Tuning an antibody against a MarR family regulator

The starting design is an antibody Fv set against a helix and the neighbouring strands of its target, a MarR family winged helix-turn-helix transcriptional regulator from Bacillus thuringiensis. All structures and binding changes here come from computation, with nothing measured in the lab.

Target: MDRSGYLLLKLLAAEGPLSIRVIAEIFHLNMSTVSRQVRTLESGGLVNRKSEEFDARVRIISMTDDGKNKLESSRKYRWESYMEVLVDWSENEKNIFESLLTRLNRAIEKRRKLQ

Starting design: VH: QVQLVQSGAEVKKPGSSVKVSCKASGYTITDYDIHWVRQAPGQGLEWIGYIDPEDGVTEYNQKFKDKATITADESTNTAYMELSSLRSEDTAVYYCARIAKGLNYWGQGTLVTVSS VL: DIQMTQSPSTLSASVGDRVTITCSASSSVDYLHWYQQKPGKAPKLLIYTADKLQSGVPARFSGSGSGTEFTLTISSLQPDDFATYYCHQSDDTPLTFGQGTKVEVK

Backbone model:
């Protein structure tokens, strides 16, 4: 799964179902770019699109069970890939790296939400 | 249950046009993209393009951008594809299909025969 | 554009045989699908996203692979399985199909 697909599934896991407009606002992307990313994920069965009950022009994107499974396996793969690169590091260095990477990701997410 | 029902076979002369319909039932057509795929006699499958029926956005295979025009009518839950300036090599079966988890629902196909 | 190449183009087999069809992509794809088509009929989805079995498809059908190499397997061929099979990618437009593999009676 490419990075754009991963980030979109991660967002839906954190925030729940969202419209394309809200996703585009959060990512600072135009709606056509997000729509293309959603189409690709939908073609694989990872997300669903549904029209709102009272406004068919509003479409809500939600993650499927397949999407949740793909997100979880992608998270495991990313960590295992780092561990291969860090094979020569001590266990203490690996633990410090994991802690610092977690802090960095949390800080990035906080900055994105304050925008 | 989801169904896509296409219009019947057409026999056309070179230079004319044809409009194939694809009526959706069991769901609201604006919920999913509609794709069009062709199959010439004895040949494989070839993607033509799609429409998002909600906003009318289309994308075409470059090979067909001057041949095919894809539209949708939300009020009748129907998608359309018009083929213009027909030639004998446009003779094929034309399918509509809905995408999610691959092309999971297909119309029955519409044979368009172009002969003089 | 992503080209999809199937192998073999034609395959002769008997009921009960294990059948394997391969699909090679010109670049890495994540969303590869398999279809069955019988003469005069629309294609029917069998497998989506490499290895997910579509509802109503017999368990003798399975898919595997990732990146550029994918396989459709029929564990024990049945009379209903003589047909043409296509792979298809939905990663990027234009969406593209393999050229097809005809499975015919030996």
């Amino acid at each position: 799964m490419d990075r754009s697909g991963y980030l979109l599934l991660k967002l839906l896991a954190a925030e729940g179902p969202l419209s394309i407009r809200v996703i585009a606002e959060i990512f600072h992307l135009n709606m056509s770019t997000v729509s293309r990313q959603v189409r690709t994920l939908e073609s694989g069965g990872l997300v669903n699109r549904k029209s709102e009950e009272f406004d068919a022009r509003v479409r809500i994107i939600s993650m499927t069970d397949d999407g949740k499974n793909k997100l979880e396996s992608s998270r495991k793969y990313r960590w295992e890939s780092y561990m291969e690169v860090l094979v020569d590091w001590s266990e203490n260095e690996k633990n410090i790296f994991e802690s610092l990477l977690t802090r960095l990701n949390r800080a990035i997410e906080k900055r994105r939400k304050l925008q | 249950q989801v169904q896509l029902v296409q219009s019947g076979a057409e026999v056309k002369k070179p230079g004319s046009s044809v409009k194939v319909s694809c009526k959706a039932s069991g769901y609201t057509i604006t919920d999913y993209d509609i794709h069009w795929v062709r199959q010439a006699p004895g040949q494989g499958l070839e993607w033509i393009g799609y429409i998002d029926p909600e906003d009318g956005v289309t994308e075409y295979n470059q090979k067909f951008k001057d041949k095919a025009t894809i539209t949708a009518d939300e009020s009748t839950n129907t998608a359309y594809m018009e083929l213009s300036s027909l030639r004998s090599e446009d003779t094929a079966v034309y399918y509509c299909a809905r995408i999610a988890k691959g092309l999971n629902y297909w119309g029955q196909g519409t044979l368009v025969t172009v002969s003089s | 554009d992503i080209q999809m190449t199937q192998s073999p183009s034609t395959l002769s087999a008997s009921v009960g045989d294990r059948v394997t069809i391969t699909c090679s992509a010109s670049s890495s794809v994540d969303y590869l699908h398999w279809y069955q088509q019988k003469p005069g009929k629309a294609p029917k989805l069998l497998i989506y996203t490499a290895d997910k079995l579509q509802s109503g498809v017999p368990a003798r059908f399975s898919g595997s692979g990732s990146g550029t190499e994918f396989t459709l397997t029929i564990s024990s061929l049945q009379p209903d399985d003589f047909a043409t099979y296509y792979c298809h990618q939905s990663d990027d437009t234009p969406l593209t199909f393999g050229q097809g593999t005809k499975v015919e009676v030996k």

Numbering is sequential along each chain. Binder residues are marked VH or VL, and unmarked residues belong to the target.

VH Asp33 and VH Asp52 form salt bridges with Arg39 on the helix and Arg49 on a strand, and VH Asp52 also reaches Arg59. CDR-H3 hydrogen-bonds to the helix's end at Glu42 and Ser43, while VL Tyr31 rests against Thr40, Gly44 and Leu46. Each trial mutates the best design so far, called the working design.

1. Problem: Would VH Asp33 to Glu, VH Lys101 to Thr, VL His33 to Gln and VL Lys52 to Tyr mature affinity? Solution: No, predicted affinity erodes sharply. The variant has no reliable pose, so its new contacts are unknown. The mutations touch the salt bridges to Arg39 and Arg49, the CDR-H3 hold on Glu42 and Ser43, and the packing against Asp66, so blame cannot be assigned.

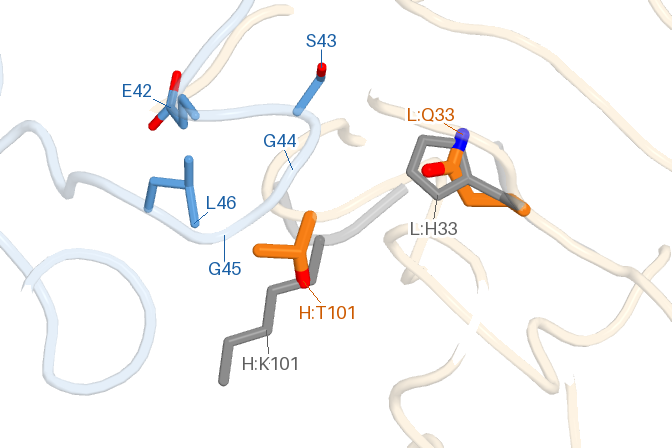
VH Lys101 to Thr and VL His33 to Gln, overlaid on the earlier pose near Glu42 and Ser43, with old side chains gray, new ones orange and target residues blue. In every panel, a dashed line is a polar contact in that particular model; only those that persist from model to model count as bonds in the text.

2. Problem: Would skipping VH Glu54 to Asp with VL Tyr48 to Asp mean missing a better binder? Solution: No, predicted binding declines steeply, and no convincing complex emerges. A shorter acid in CDR-H2 may fall short of Arg57. In the framework, VL Tyr48 hydrogen-bonds to Asp66, which an aspartate could repel.

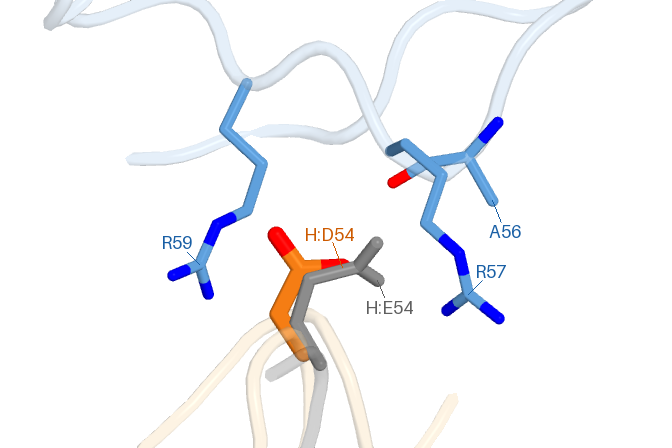
VH Glu54 to Asp, overlaid on the earlier pose beside Arg57 and Arg59.

3. Problem: Is VH Asp33 to Glu with VH Tyr50 to Phe bad news for binding? Solution: Yes, the prediction is very bad news, and the pose becomes uncertain. Both original residues meet Arg39, the aspartate through charge and the tyrosine through packing. The charge and ring survive, which suggests that the acid's length or the tyrosine's hydroxyl matters.

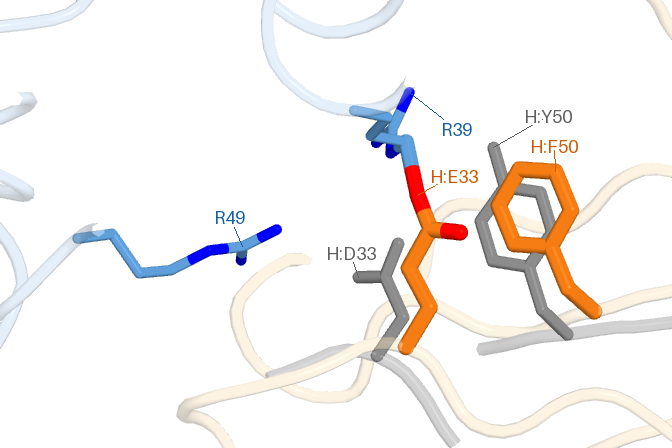
VH Asp33 to Glu and VH Tyr50 to Phe with Arg39 and Arg49.

4. Problem: Do VH Thr30 to Gly, VH Asp33 to Val, VH Ala100 to Met and VL Asp30 to Pro give a tighter or looser binder? Solution: Much looser, by prediction, with no settled pose. Valine cannot pair with Arg39 or Arg49. Glycine and proline might also reshape the loops that hydrogen-bond to Arg59 and Met1.

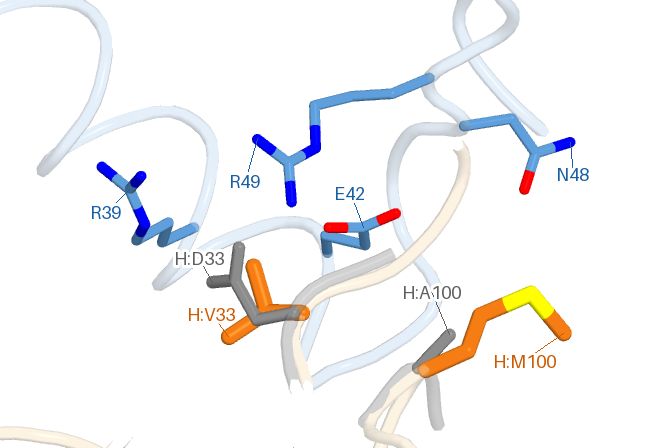
VH Asp33 to Val and VH Ala100 to Met, overlaid on the earlier pose near Arg39, Glu42 and Arg49.

5. Problem: VH Asp31 to Lys, VH Tyr50 to Trp, VH Lys101 to His and VL Asp91 to Tyr: good idea or bad? Solution: Bad, as modelled binding plunges. Without a trustworthy pose, we can only suspect that lysine is unwelcome near Arg49, or that the new rings crowd the helix from Arg39 to Ser43.

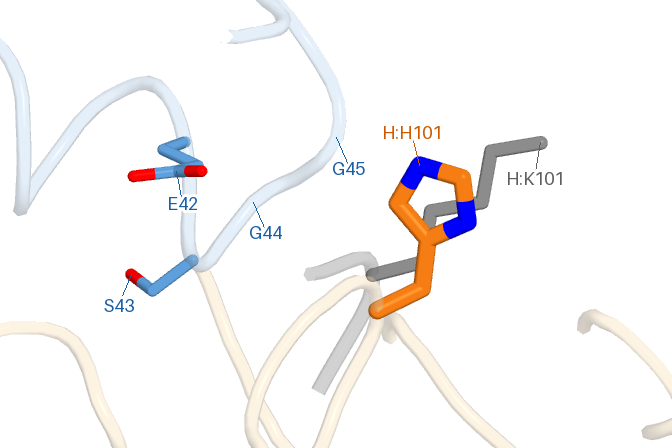
VH Lys101 to His beside Glu42, Ser43, Gly44 and Gly45.

6. Problem: Do VL Tyr48 to His, VL Thr49 to Tyr, VL Ser90 to His and VL Asp91 to Ser count as affinity-maturing? Solution: No, computed affinity falls a long way, and the Fv cannot be placed with confidence. VL Thr49 and VL Ser90 are small residues that hydrogen-bond to the Gly44 backbone and to Ser43, respectively. Rings may not fit so close to the helix.

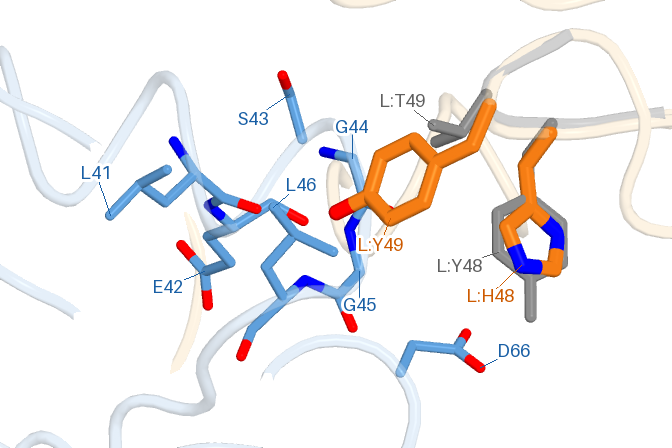
VL Thr49 to Tyr and VL Tyr48 to His, overlaid on the earlier pose near Gly44 and Asp66.

7. Problem: Would dropping the variant with VH Asp33 to Asn, VH Tyr50 to Ser, VH Lys101 to Gln and VL Tyr48 to Trp cost us a better binder? Solution: No, it is predicted to bind far worse, in no dependable orientation. Asparagine keeps aspartate's shape without its charge, and serine has no ring, so Arg39 could lose both kinds of support. The other mutations may contribute too.

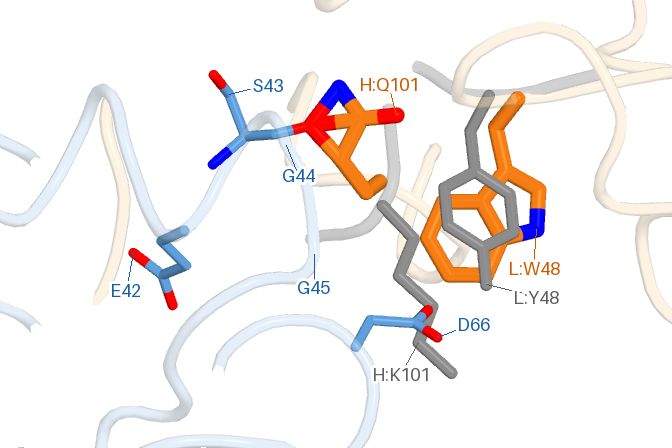
VH Lys101 to Gln and VL Tyr48 to Trp with Glu42, Ser43 and Asp66.

8. Problem: Does VL Tyr31 to Phe spell bad news for binding? Solution: No, it is good news: predicted binding improves, and this becomes the working design. The CDR-L1 ring keeps Thr40, Gly44 and Leu46 and now also meets Leu41. Shedding the hydroxyl probably lets it settle into this largely nonpolar patch. The gain comes despite losing the framework salt bridge between VH Glu74 and Arg57.

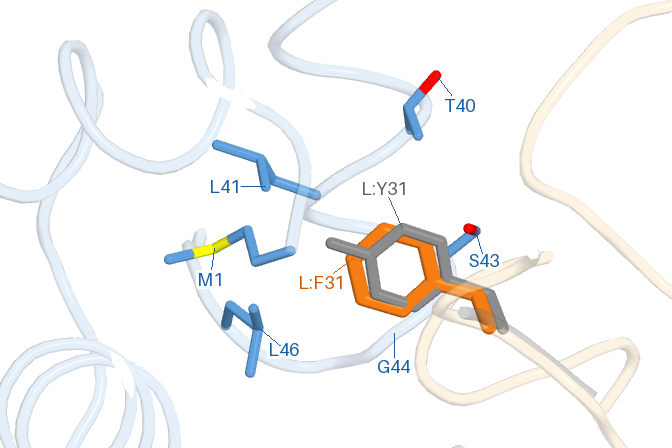
VL Tyr31 to Phe among Thr40, Leu41, Gly44 and Leu46.

9. Problem: Is the variant with VH Asp33 to Thr, VH Asn104 to Ala, VL Phe31 to Tyr and VL Thr93 to Ser tighter or looser than the working design? Solution: Far looser in the prediction, with an unresolved pose. It removes an acid facing Arg39 and Arg49 and restores the less favorable tyrosine. VH Asn104 and VL Thr93 have no steady target contact to lose.

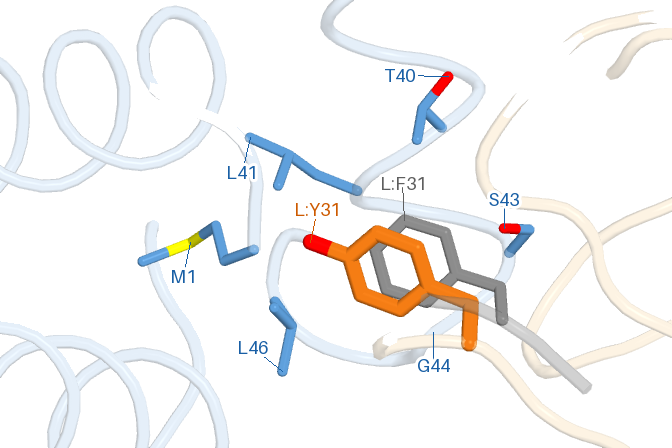
VL Phe31 to Tyr near Thr40, Leu41 and Leu46.

10. Problem: Is it a good idea to combine VH Asp31 to Leu, VH Ile99 to Asn, VL Asp30 to Asn and VL Phe31 to Tyr? Solution: No, expected binding drops heavily, leaving no credible pose. Neutralizing VL Asp30 could ease repulsion from Asp2, but any benefit is hidden. The more polar replacements for VH Ile99 and VL Phe31 may pack less well against Ser43 and Leu41.

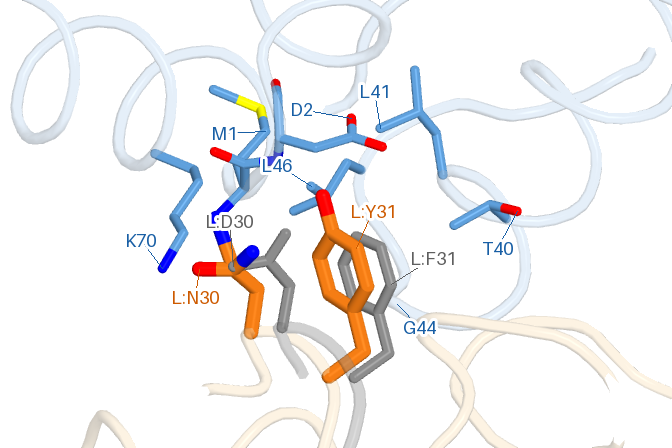
VL Phe31 to Tyr and VL Asp30 to Asn with Met1, Asp2, Leu41 and Leu46.

11. Problem: Would VH Glu54 to Lys, VH Ala100 to Ile, VL Phe31 to Met and VL Tyr48 to Arg mature affinity? Solution: No, modelled affinity erodes badly, and the placement is unreliable. Lysine brings positive charge to a position that lies against Arg57 and Arg59. Flexible methionine may also cover Leu41 and Leu46 less well than a flat ring.

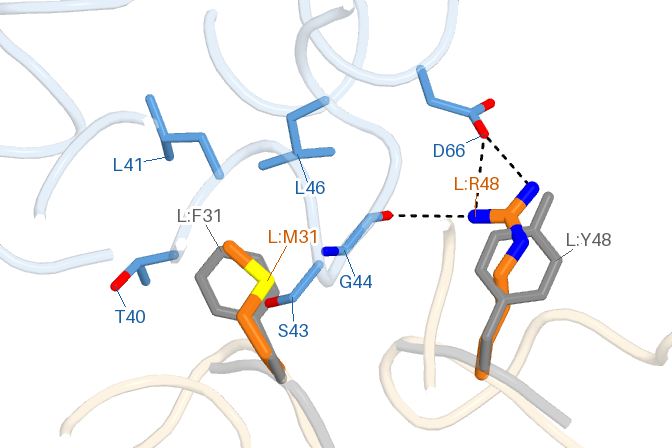
VL Phe31 to Met and VL Tyr48 to Arg with Leu41, Leu46 and Asp66.

12. Problem: Would leaving out VL Thr49 to Arg with VL Ser90 to Asp mean overlooking a better binder? Solution: No, computed binding is much weaker, with no clear pose. As in trial 6, the small hydroxyl residues bonded to Gly44 and Ser43 are replaced together. These close contacts may have little tolerance for extra bulk or charge.

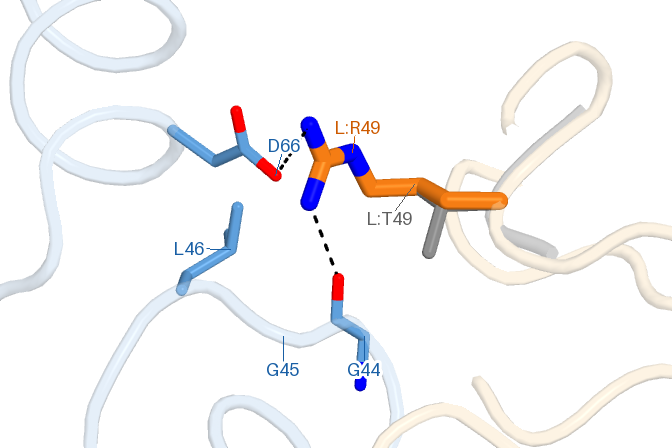
VL Thr49 to Arg beside Gly44, Gly45, Leu46 and Asp66.

13. Problem: Is VH Lys101 to His, on its own, bad news? Solution: Yes, predicted binding weakens. With lysine, this position makes backbone-to-backbone hydrogen bonds with Glu42 and Ser43, whereas histidine only brushes the stretch from Glu42 to Gly45. Since histidine has the same backbone atoms, its side chain probably nudges CDR-H3 out of position.

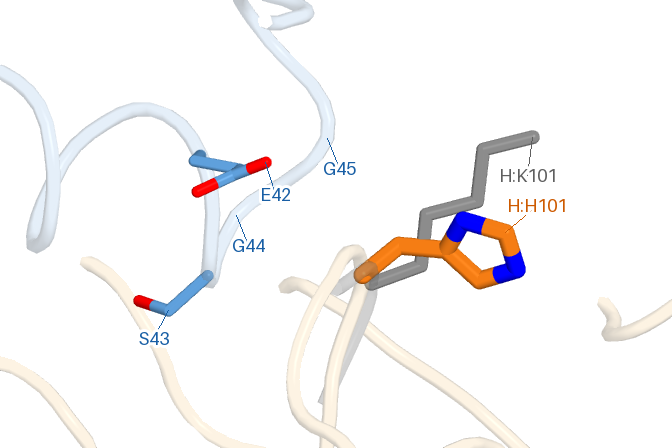
VH Lys101 to His with Glu42, Ser43, Gly44 and Gly45.

14. Problem: Does VH Asp31 to Glu with VL Asp91 to Glu make a tighter or looser binder? Solution: Tighter, by prediction, and both mutations join the working design. Their own contacts do not explain it, since the longer acids still only graze Arg49 and Thr40, respectively. Elsewhere, VL Asp30 trades a hydrogen bond to the Asp2 backbone for a salt bridge with Lys70, which may help.

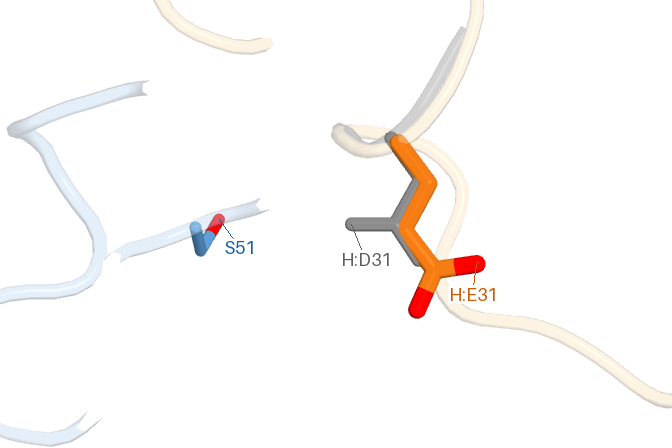
VH Asp31 to Glu near Ser51.

15. Problem: VH Asp33 to Ser, VH Glu54 to Tyr, VL Phe31 to Tyr and VL Glu91 to Thr: good idea or bad? Solution: Bad, with a large drop in predicted binding. VH Ser33 only skims Arg39 and Arg49, VL Tyr31 loses Leu41, and the Lys70 salt bridge disappears. VH Tyr54 gains a hydrogen bond to the Arg57 backbone and VH Asp55 pairs with Arg39, but these apparently cannot compensate.

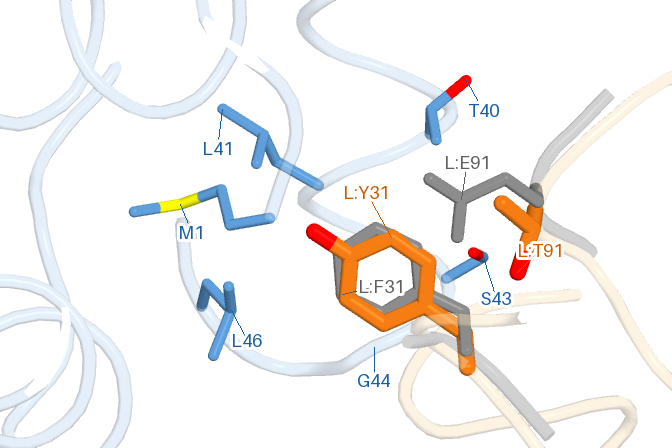
VL Phe31 to Tyr and VL Glu91 to Thr with Thr40, Leu41 and Leu46.

16. Problem: Are VH Tyr32 to Ala, VH Gly102 to Asp, VL Lys52 to Arg and VL Ser90 to Phe an affinity-maturing set? Solution: No, predicted affinity erodes severely. VL Arg52 gains a salt bridge with Asp66, and VL Phe90 lies against Arg39, Thr40 and Ser43. However, VH Asp102 loses the glycine's backbone bond to Ser43, VH Ile99 leaves Ser43, and VH Lys101 lets go of Glu42. The displacement of CDR-H3 probably outweighs the new contacts.

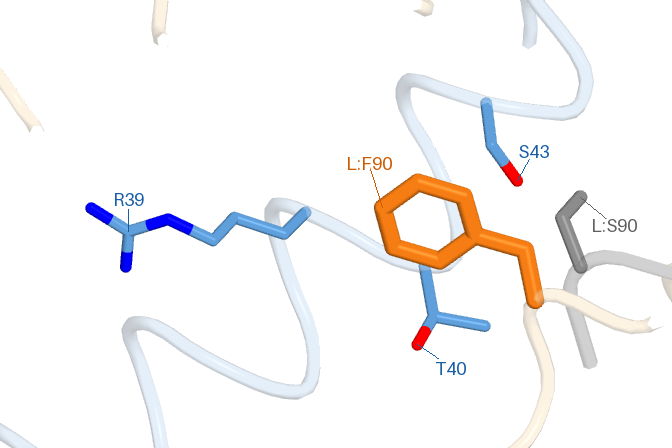
VL Ser90 to Phe beside Arg39, Thr40 and Ser43.

17. Problem: Would passing over VH Thr28 to Lys, VH Ile29 to Phe, VH Ile99 to Leu and VH Ala100 to His mean missing a better binder? Solution: Yes, it is predicted to bind better, and it becomes the working design. Where alanine made only glancing contact, VH His100 presses against Glu42 and hydrogen-bonds to it. VH Leu99 stays on Ser43, VH Lys28 grazes Ser51, and VH Phe29 has no steady target contact. Nearby, VH Glu31 gains a hydrogen bond to the Ser51 backbone. Histidine is a plausible contributor, but no variant isolates it.

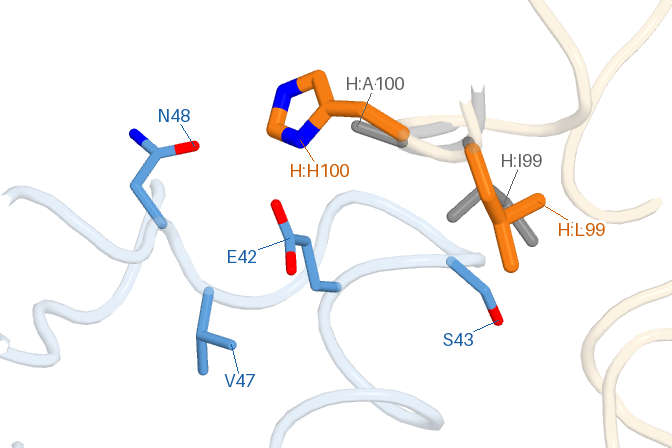
VH Ala100 to His and VH Ile99 to Leu with Glu42 and Ser43.

The best design overall carries the mutations from trials 8, 14 and 17. It is predicted to bind far better than the start, with a confidently modelled interface.

Final design: VH: QVQLVQSGAEVKKPGSSVKVSCKASGYKFTEYDIHWVRQAPGQGLEWIGYIDPEDGVTEYNQKFKDKATITADESTNTAYMELSSLRSEDTAVYYCARLHKGLNYWGQGTLVTVSS VL: DIQMTQSPSTLSASVGDRVTITCSASSSVDFLHWYQQKPGKAPKLLIYTADKLQSGVPARFSGSGSGTEFTLTISSLQPDDFATYYCHQSEDTPLTFGQGTKVEVK

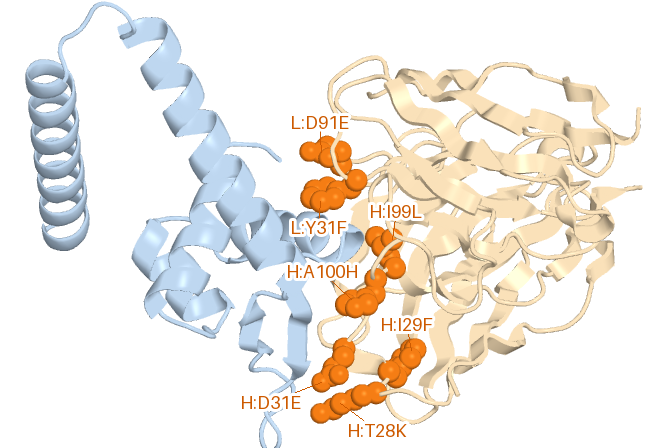
The whole final complex, with the target pale blue, the binder pale orange and side chains that differ from the start as orange spheres.

So what does this target want? The predictions favor aspartates at VH 33 and VH 52 facing its arginines, with VH Tyr50 against Arg39. Every variant replacing VH Asp33 fares far worse, though each carries other mutations, and VH Asp52 is never varied. At the helix's end, they favor VH Lys101 and VH Gly102 for backbone hydrogen bonds, an aliphatic residue at VH 99 and small hydroxyl side chains at VL 49 and VL 90. The patch around Leu41 and Leu46 prefers phenylalanine to tyrosine at VL 31, the one gain traced to a single mutation. Histidine at VH 100 and glutamates at VH 31 and VL 91 are favored as parts of their sets.

The predictions argue against removing acids or adding positive charge beside the arginines, crowding Ser43 and Gly44 from VL 49 or VL 90, and gaining new contacts at the expense of the CDR-H3 backbone's hold on the helix.